Q: Which surface of the target, the gammaproteobacterial damage-inducible protein CinA, does this nanobody cover?

CinA: MPITSAMGAQVATLAALLQARRATLATAESCTGGWVAKALTDRPGSSAWFMGGIVCYSNQAKQDLLGVPAAMLAEHGAVSEPVVQVLAAEARRRLGASLAVSISGIAGPGGGSADKPVGLVWFGWDDVSGSSTESRVFEGGREAVREQSVRHALAGCIARAESMAQCADY

Starting nanobody: QVQLVEYGGGSVQAGGYLRLSCVASGSISSFNDMGWYRQAPGKERELVASIFRRGSTVYADSVKGRFTISRDNAKNTVYLQMNSLKPEDTAVYYCAAISSGDDAEAYWGQGTQVTVSS

Modelled complex:
Amino acid sequence: MPITSAMGAQVATLAALLQARRATLATAESCTGGWVAKALTDRPGSSAWFMGGIVCYSNQAKQDLLGVPAAMLAEHGAVSEPVVQVLAAEARRRLGASLAVSISGIAGPGGGSADKPVGLVWFGWDDVSGSSTESRVFEGGREAVREQSVRHALAGCIARAESMAQCADY
Amino acid sequence: QVQLVEYGGGSVQAGGYLRLSCVASGSISSFNDMGWYRQAPGKERELVASIFRRGSTVYADSVKGRFTISRDNAKNTVYLQMNSLKPEDTAVYYCAAISSGDDAEAYWGQGTQVTVSS
């Protein structure tokens, strides 16, 4: 992945931020299928700041690998604020990272409903200062929704890494 | 759409200094970050320095202590002060910006040549 692409430039600046803060990153990916982790690890030396990622594609994987309560999935569905909040928090805790990002969404072409259209993607971020979530409804086909999700996840990581105190090891 | 234009490239002897500017066609306070990259012949483009929305800065190890990035939001300009220049700093220097918001698009200038002779 070339550094001149949006993802390539994002990963270069994110790596520099994380390393300056002596901070680390973990991922929990559903609809992106590991694409965030792929983008991160395309950069040589990523083992210095990337702890790892979990592809939690099925509801069972979300429960077994990241501890999402079955009742939460039943009530809110996998593409929801409470689920991505748990995914990010548990990825951060289990992988021992300073920051984690989670992504769960409806990339299409099917799987949408009136309440949750195709293109709906929820994001979670978790760090020592707390958690935050966002949703977007992206346009385009399956690949376009997934690519936009990767770029948005990285943008959110950059913003949160910048806000971290340098040497956050008190 | 934002356009970025680099100024200030040129030739200097080792130990010299140059100041690069990158002027944006719109407000730079809306970018997530702006920075400088460089590409030497036969090498891949690499990050040199970035300045972020909240004012944080990062530098490549090879330039720490010699280069300083700064910005002037009123002039929509980002600067790179390059001191103690070495022949290894010879490259085309590119200004780049990454937009904030959903698209997170990258914008690039056309580049300016910096040549450091021994």

A: Mainly two helical stretches, around Ala6 to Leu17 and Arg151 to Ser163, plus the N-terminal loop. All structures and binding effects here come from computation, not measurement. Numbering is sequential along each chain, not by an antibody scheme.

Q: The first mutant is Phe52→Val/Ile98→Leu/Ala104→Val. In CDR2, Phe52 rests on CinA's Thr13, Leu17, Ile158 and Glu162. In CDR3, Ile98 meets its Ala9 and Gln10, while Ala104 grazes its Ala6, Gln10, Arg151 and Ala155. Is predicted binding stronger or weaker?

A: Much weaker. No reliable pose emerges, and no single swap can be blamed.

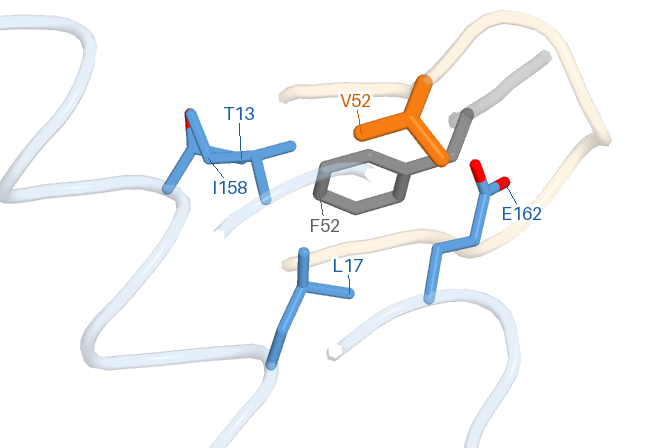
Phe52→Val beside CinA's Thr13, Leu17, Ile158 and Glu162, with the old side chain gray, the new one orange and the target blue. Throughout, dashed lines are the polar contacts of just the one model drawn; the text follows the consensus of the predictions, so the two can differ.

Q: Should Asp33→Ser/Phe52→Val/Asp102→Ala go into affinity maturation? Asp33 in CDR1 brushes CinA's Thr13 and Ile158, and Asp102 in CDR3 forms a salt bridge with its Arg136.

A: Yes; predicted binding improves, making this the current lead. Val52 keeps Leu17 and Glu162, while Ser33 skims Thr13 and Ala102 skims the target's Phe138. The salt bridge is evidently dispensable here, but the credit can't be divided.

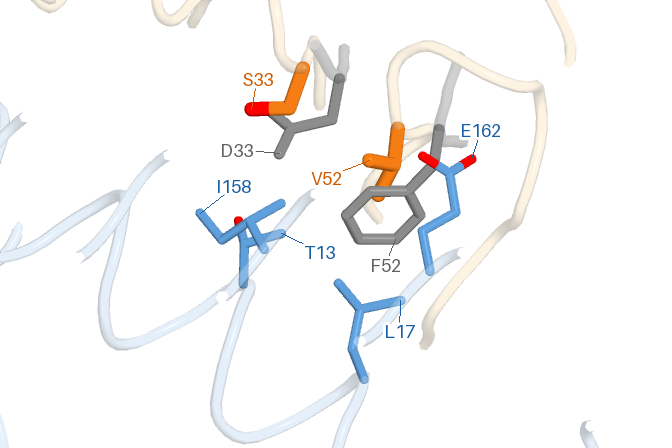
Phe52→Val and Asp33→Ser near CinA's Thr13, Leu17, Ile158 and Glu162.

Q: Is Val52→Tyr/Ile98→Phe/Ala106→Ile deleterious? The first two keep the contacts described, and Ala106 in CDR3 sits against CinA's Ala6.

A: Yes, severely, in the prediction, which finds no convincing pose. Three larger side chains may overcrowd the helical face.

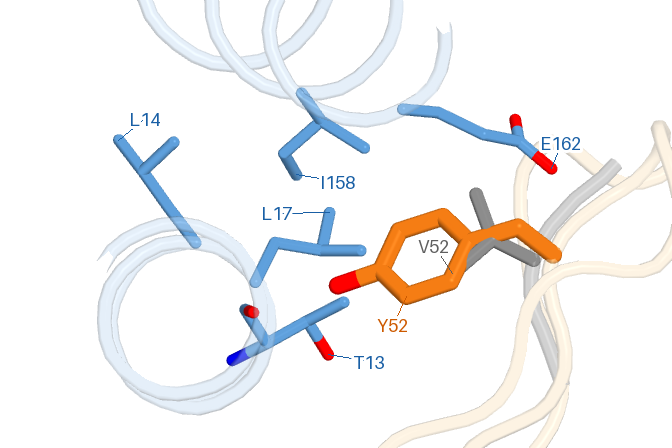
Val52→Tyr overlaid on the earlier pose, with CinA's Thr13, Leu14, Leu17, Ile158 and Glu162.

Q: Arg54 in CDR2 holds CinA's Glu162 by packing, a salt bridge and a backbone hydrogen bond, and also hydrogen-bonds to its Ser163 and Ala159 backbone. Is Arg54→Val predicted to be stronger or weaker?

A: Far weaker, without a dependable pose. Valine's short, nonpolar side chain presumably can't replace those polar links.

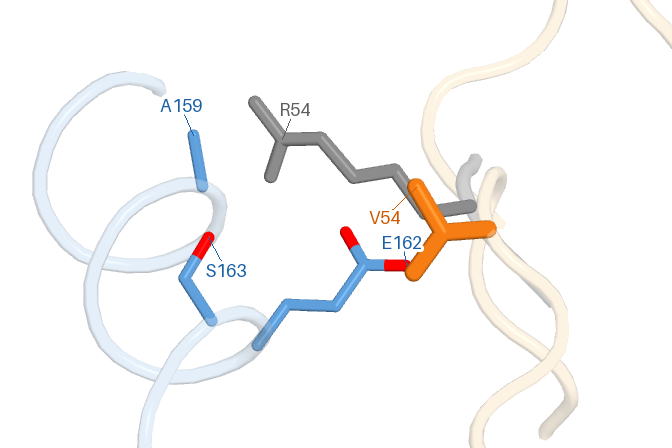
Arg54→Val near CinA's Ala159, Glu162 and Ser163.

Q: Should Ile98→Leu alone go forward, at the contact with CinA's Ala9 and Gln10?

A: Optional; predicted binding is about equal, so the current lead stays. Leucine, similarly sized and nonpolar, covers the same pair.

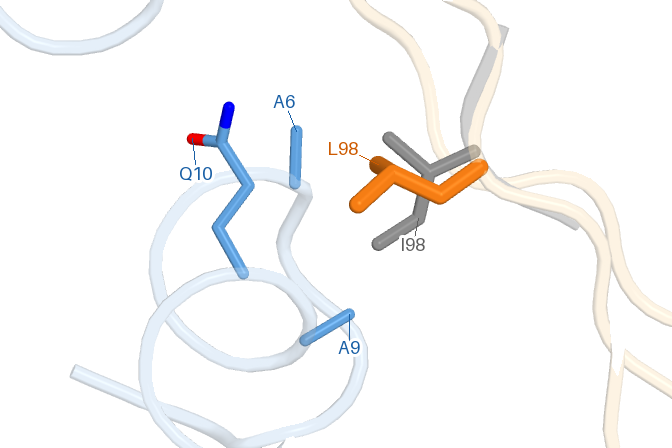
Ile98→Leu beside CinA's Ala6, Ala9 and Gln10.

Q: Ala104's backbone now hydrogen-bonds to CinA's Arg151. Is Ala104→Val deleterious?

A: No; it brings a large predicted gain and joins the current lead. Valine keeps the bond and adds packing against Arg151, probably filling space that alanine leaves empty. Each swap from the first mutant has now been tolerated in another setting, so that failure seems to depend on context.

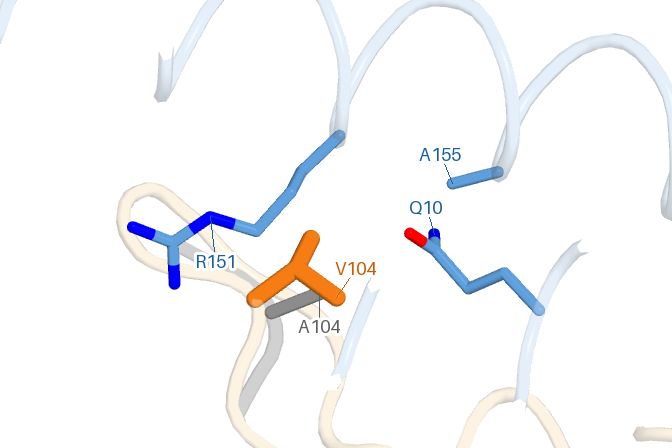
Ala104→Val beside CinA's Gln10, Arg151 and Ala155.

Q: Is Ser33→Gly/Arg54→Asn/Ile98→Val expected to be stronger or weaker? On CinA, Ser33 grazes Thr13, Arg54 bonds to Glu162 and Ser163, and Ile98 touches Ala9.

A: Much weaker, with no trustworthy pose. Losing the arginine is a plausible cause, though this mutant doesn't isolate it.

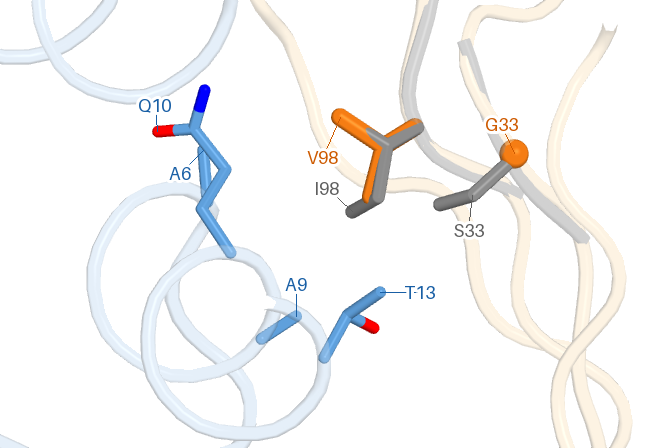
Ile98→Val and Ser33→Gly overlaid on the earlier pose, with CinA's Ala6, Ala9, Gln10 and Thr13.

Q: Does Val104→Met belong in the maturation round, where valine nestles against CinA's Arg151?

A: No; predicted binding drops sharply. Methionine keeps Arg151 and reaches the target's His152 and Ala155, but the nanobody's Val52 loses CinA's Leu17. The longer chain may nudge the binder out of position despite touching more.

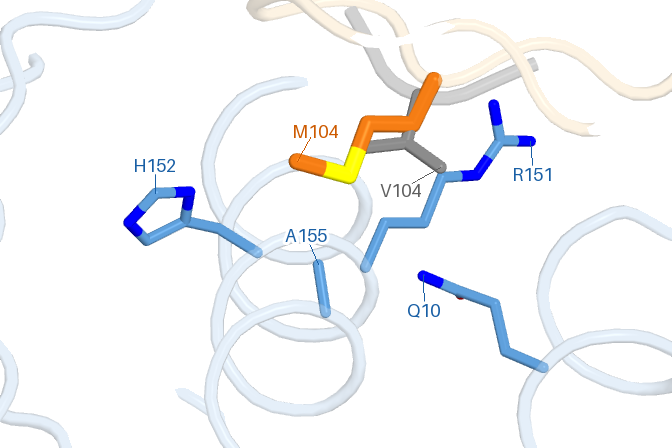
Val104→Met among CinA's Gln10, Arg151, His152 and Ala155.

Q: Is Arg54→Ser deleterious, at the contact with CinA's Glu162 and Ser163?

A: Yes, heavily, by prediction. Serine hydrogen-bonds to Glu162 but misses Ser163, and the nanobody's Gly55 and Ser56 lose their backbone bonds to Glu162. Arginine may be steadying the whole loop.

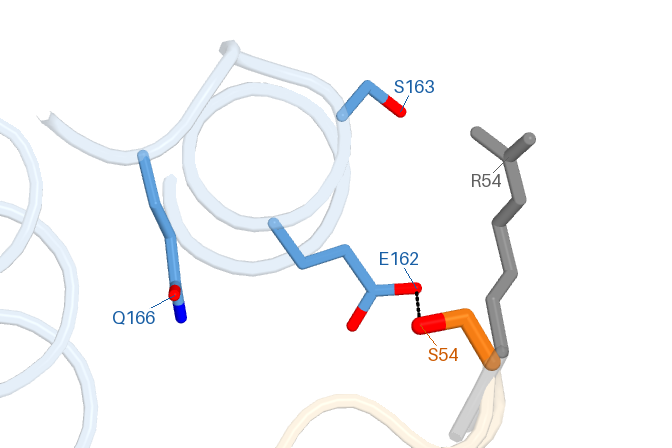
Arg54→Ser near CinA's Glu162, Ser163 and Gln166.

Q: Ser50 in CDR2 only brushes CinA's Thr13. Is Ser50→Gly modelled as stronger or weaker?

A: Stronger, and it enters the current lead. Glycine makes no lasting target contact, so the contacts leave this gain unexplained.

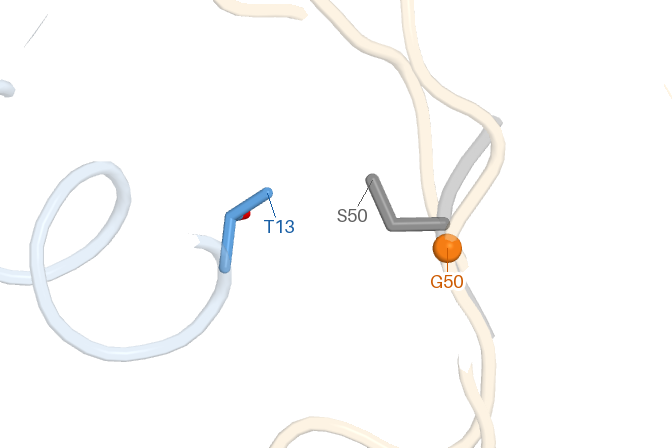
Ser50→Gly near CinA's Thr13.

Q: Should Gly55→Tyr go forward? This CDR2 glycine's backbone hydrogen-bonds to CinA's Glu162.

A: No; it badly undermines predicted binding. Tyrosine hardly touches Glu162, and the nanobody's Arg54 and Ser56 each lose a hydrogen bond, although its Arg53 gains a salt bridge to Glu162. The loop may need glycine's small size or backbone freedom.

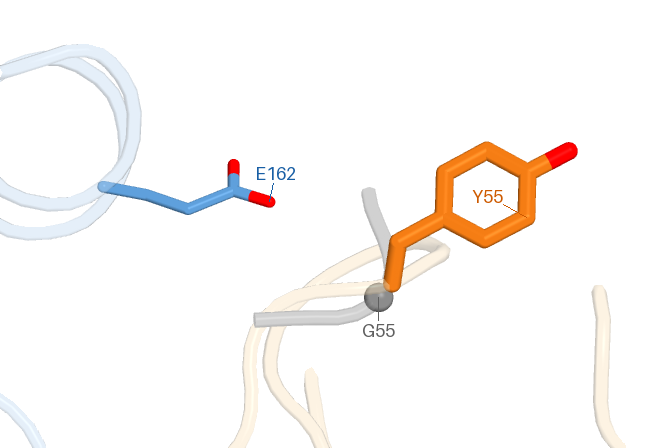
Gly55→Tyr beside CinA's Glu162.

Q: Ser56 in CDR2 hydrogen-bonds to CinA's Arg21 and Glu162. Is Ser56→Asp deleterious?

A: Yes, the predicted loss is large. Aspartate forms a salt bridge with Arg21 and keeps the backbone bond to Glu162, but loses the side-chain bond. Its negative charge probably sits poorly against that glutamate.

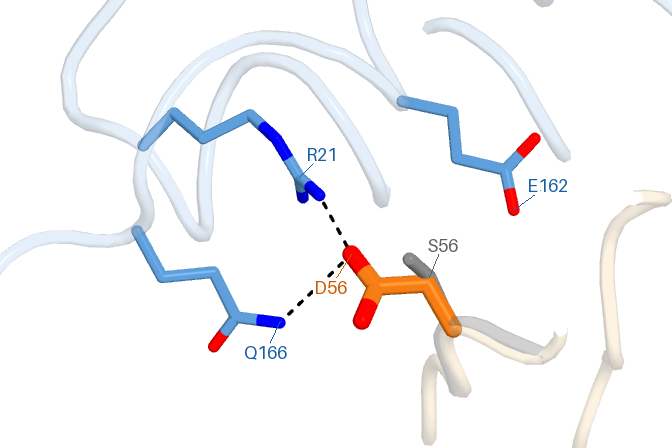
Ser56→Asp with CinA's Arg21, Glu162 and Gln166.

Q: Ile98 lies against CinA's Ala9 and Gln10. Is Ile98→Val alone predicted to be stronger or weaker?

A: Neither; about equal, and isoleucine stays. Valine keeps only Gln10, suggesting some slack for aliphatic residues here.

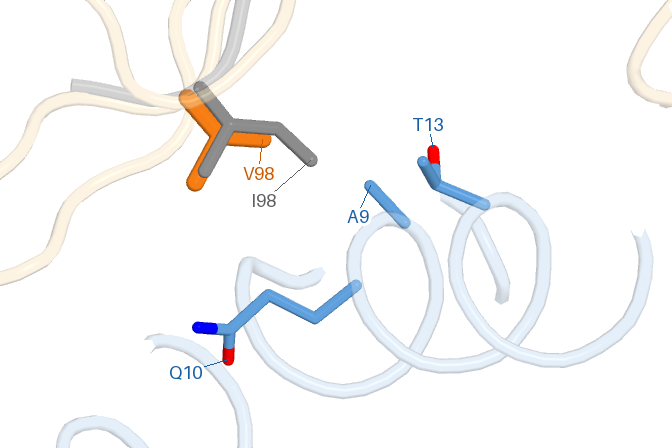
Ile98→Val beside CinA's Ala9, Gln10 and Thr13.

Q: Should Arg54→Trp go into maturation, again at CinA's Glu162 and Ser163?

A: No; computed binding falls steeply. Tryptophan keeps the packing and backbone bond with Glu162 but not the bond to Ser163. Bulk apparently can't stand in for arginine's charged, hydrogen-bonding tip.

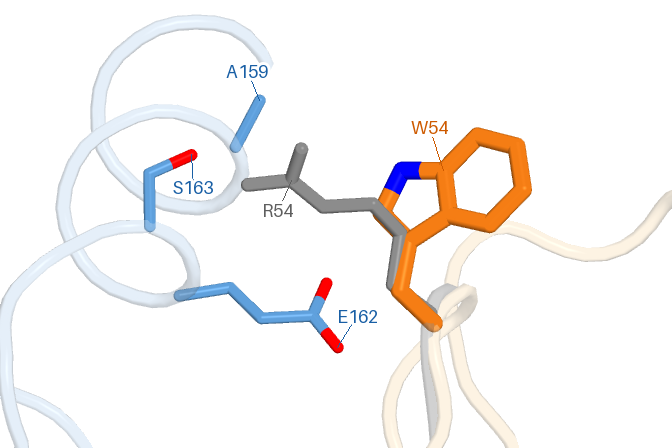
Arg54→Trp near CinA's Ala159, Glu162 and Ser163.

Q: Is Val52→Leu deleterious, where valine touches CinA's Leu17 and Glu162?

A: No, it is predicted to be neutral, and valine stays. Leucine keeps both contacts, so a little extra size seems to fit. The nanobody's Glu105 loses its salt bridge to CinA's Arg151 without evident cost.

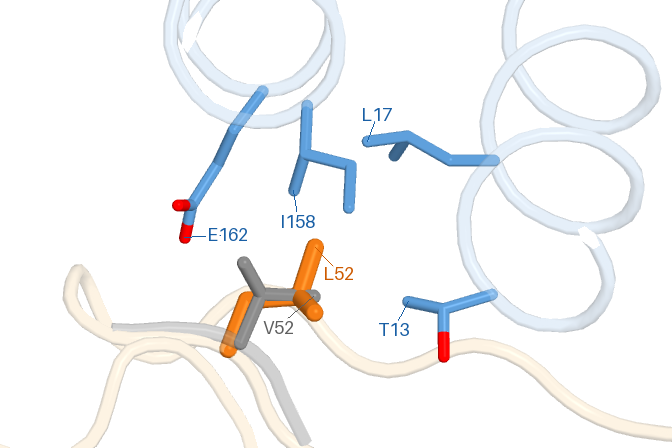
Val52→Leu among CinA's Thr13, Leu17, Ile158 and Glu162.

Q: Is Ser33→His/Ala102→Leu/Val104→Ala expected to be stronger or weaker? On CinA, Ser33 skims Thr13, Ala102 skims Phe138 and Gln148, and Val104 presses on Arg151.

A: Far weaker. His33 gains Gln10 and a hydrogen bond to Thr13, and Leu102 meets Arg136 and Phe138, but Ala104 no longer packs against Arg151. Undoing the valine gain probably contributes, though the other swaps may too.

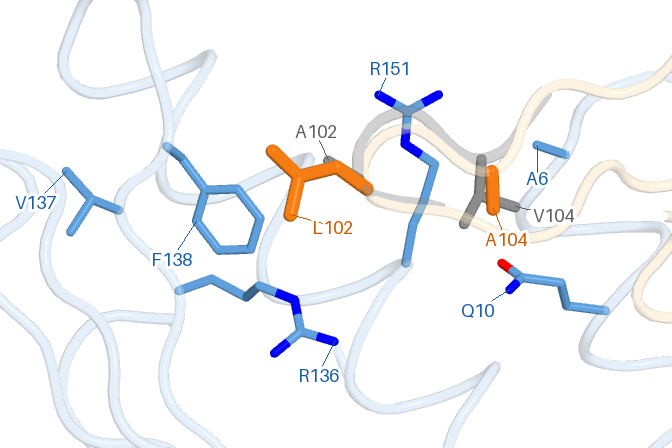
Val104→Ala and Ala102→Leu with CinA's Ala6, Gln10, Arg136, Phe138 and Arg151.

Q: With Gly50 in place, Arg54 still bonds to CinA's Glu162 and Ser163. Should Arg54→Ser go forward now?

A: No; predicted binding again suffers greatly. Serine merely rests against Glu162, and the nanobody's Gly55 and Ser56 lose their bonds to it, again suggesting that arginine supports its neighbors.

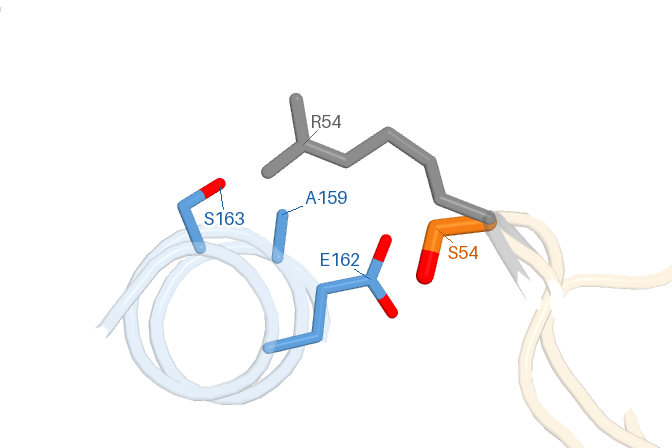
Arg54→Ser beside CinA's Ala159, Glu162 and Ser163.

Q: Which design comes out best?

A: The one carrying Asp33→Ser/Ser50→Gly/Phe52→Val/Asp102→Ala/Ala104→Val. It is predicted to bind far better than the start, with a confidently modelled interface.

Final nanobody: QVQLVEYGGGSVQAGGYLRLSCVASGSISSFNSMGWYRQAPGKERELVAGIVRRGSTVYADSVKGRFTISRDNAKNTVYLQMNSLKPEDTAVYYCAAISSGADVEAYWGQGTQVTVSS

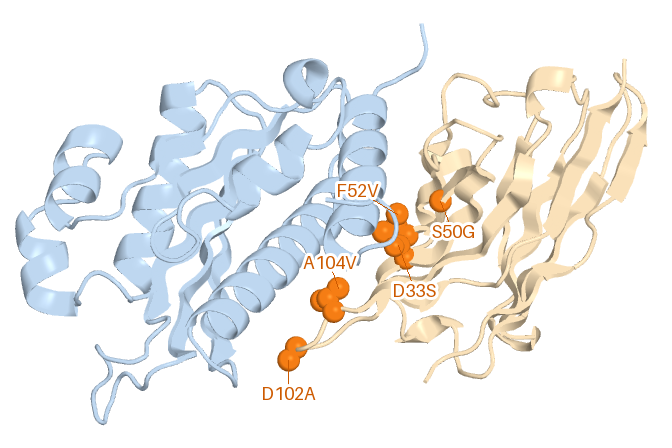
The final complex, with CinA pale blue, the nanobody pale orange and side chains changed from the start as orange spheres.

Q: What does this target want from a binder?

A: The predictions favor Arg54, Gly55 and Ser56 in CDR2, hydrogen-bonding around CinA's Glu162, Ser163 and Arg21. In CDR3 they favor compact Val104 against its Arg151, over alanine or methionine. Modest aliphatic residues suit the helical face: valine or leucine at binder position 52, and isoleucine, leucine or valine at 98, with glycine preferred to serine at 50. The framework's Tyr37, Arg45 and Trp108 cover CinA's Ile3 and Thr4, though they go untested.

The predictions argue against replacing Arg54, putting bulk at 55 or negative charge at 56, and enlarging 52, 98 and 106 together. Extra contacts or a new salt bridge alone do not ensure better predicted binding.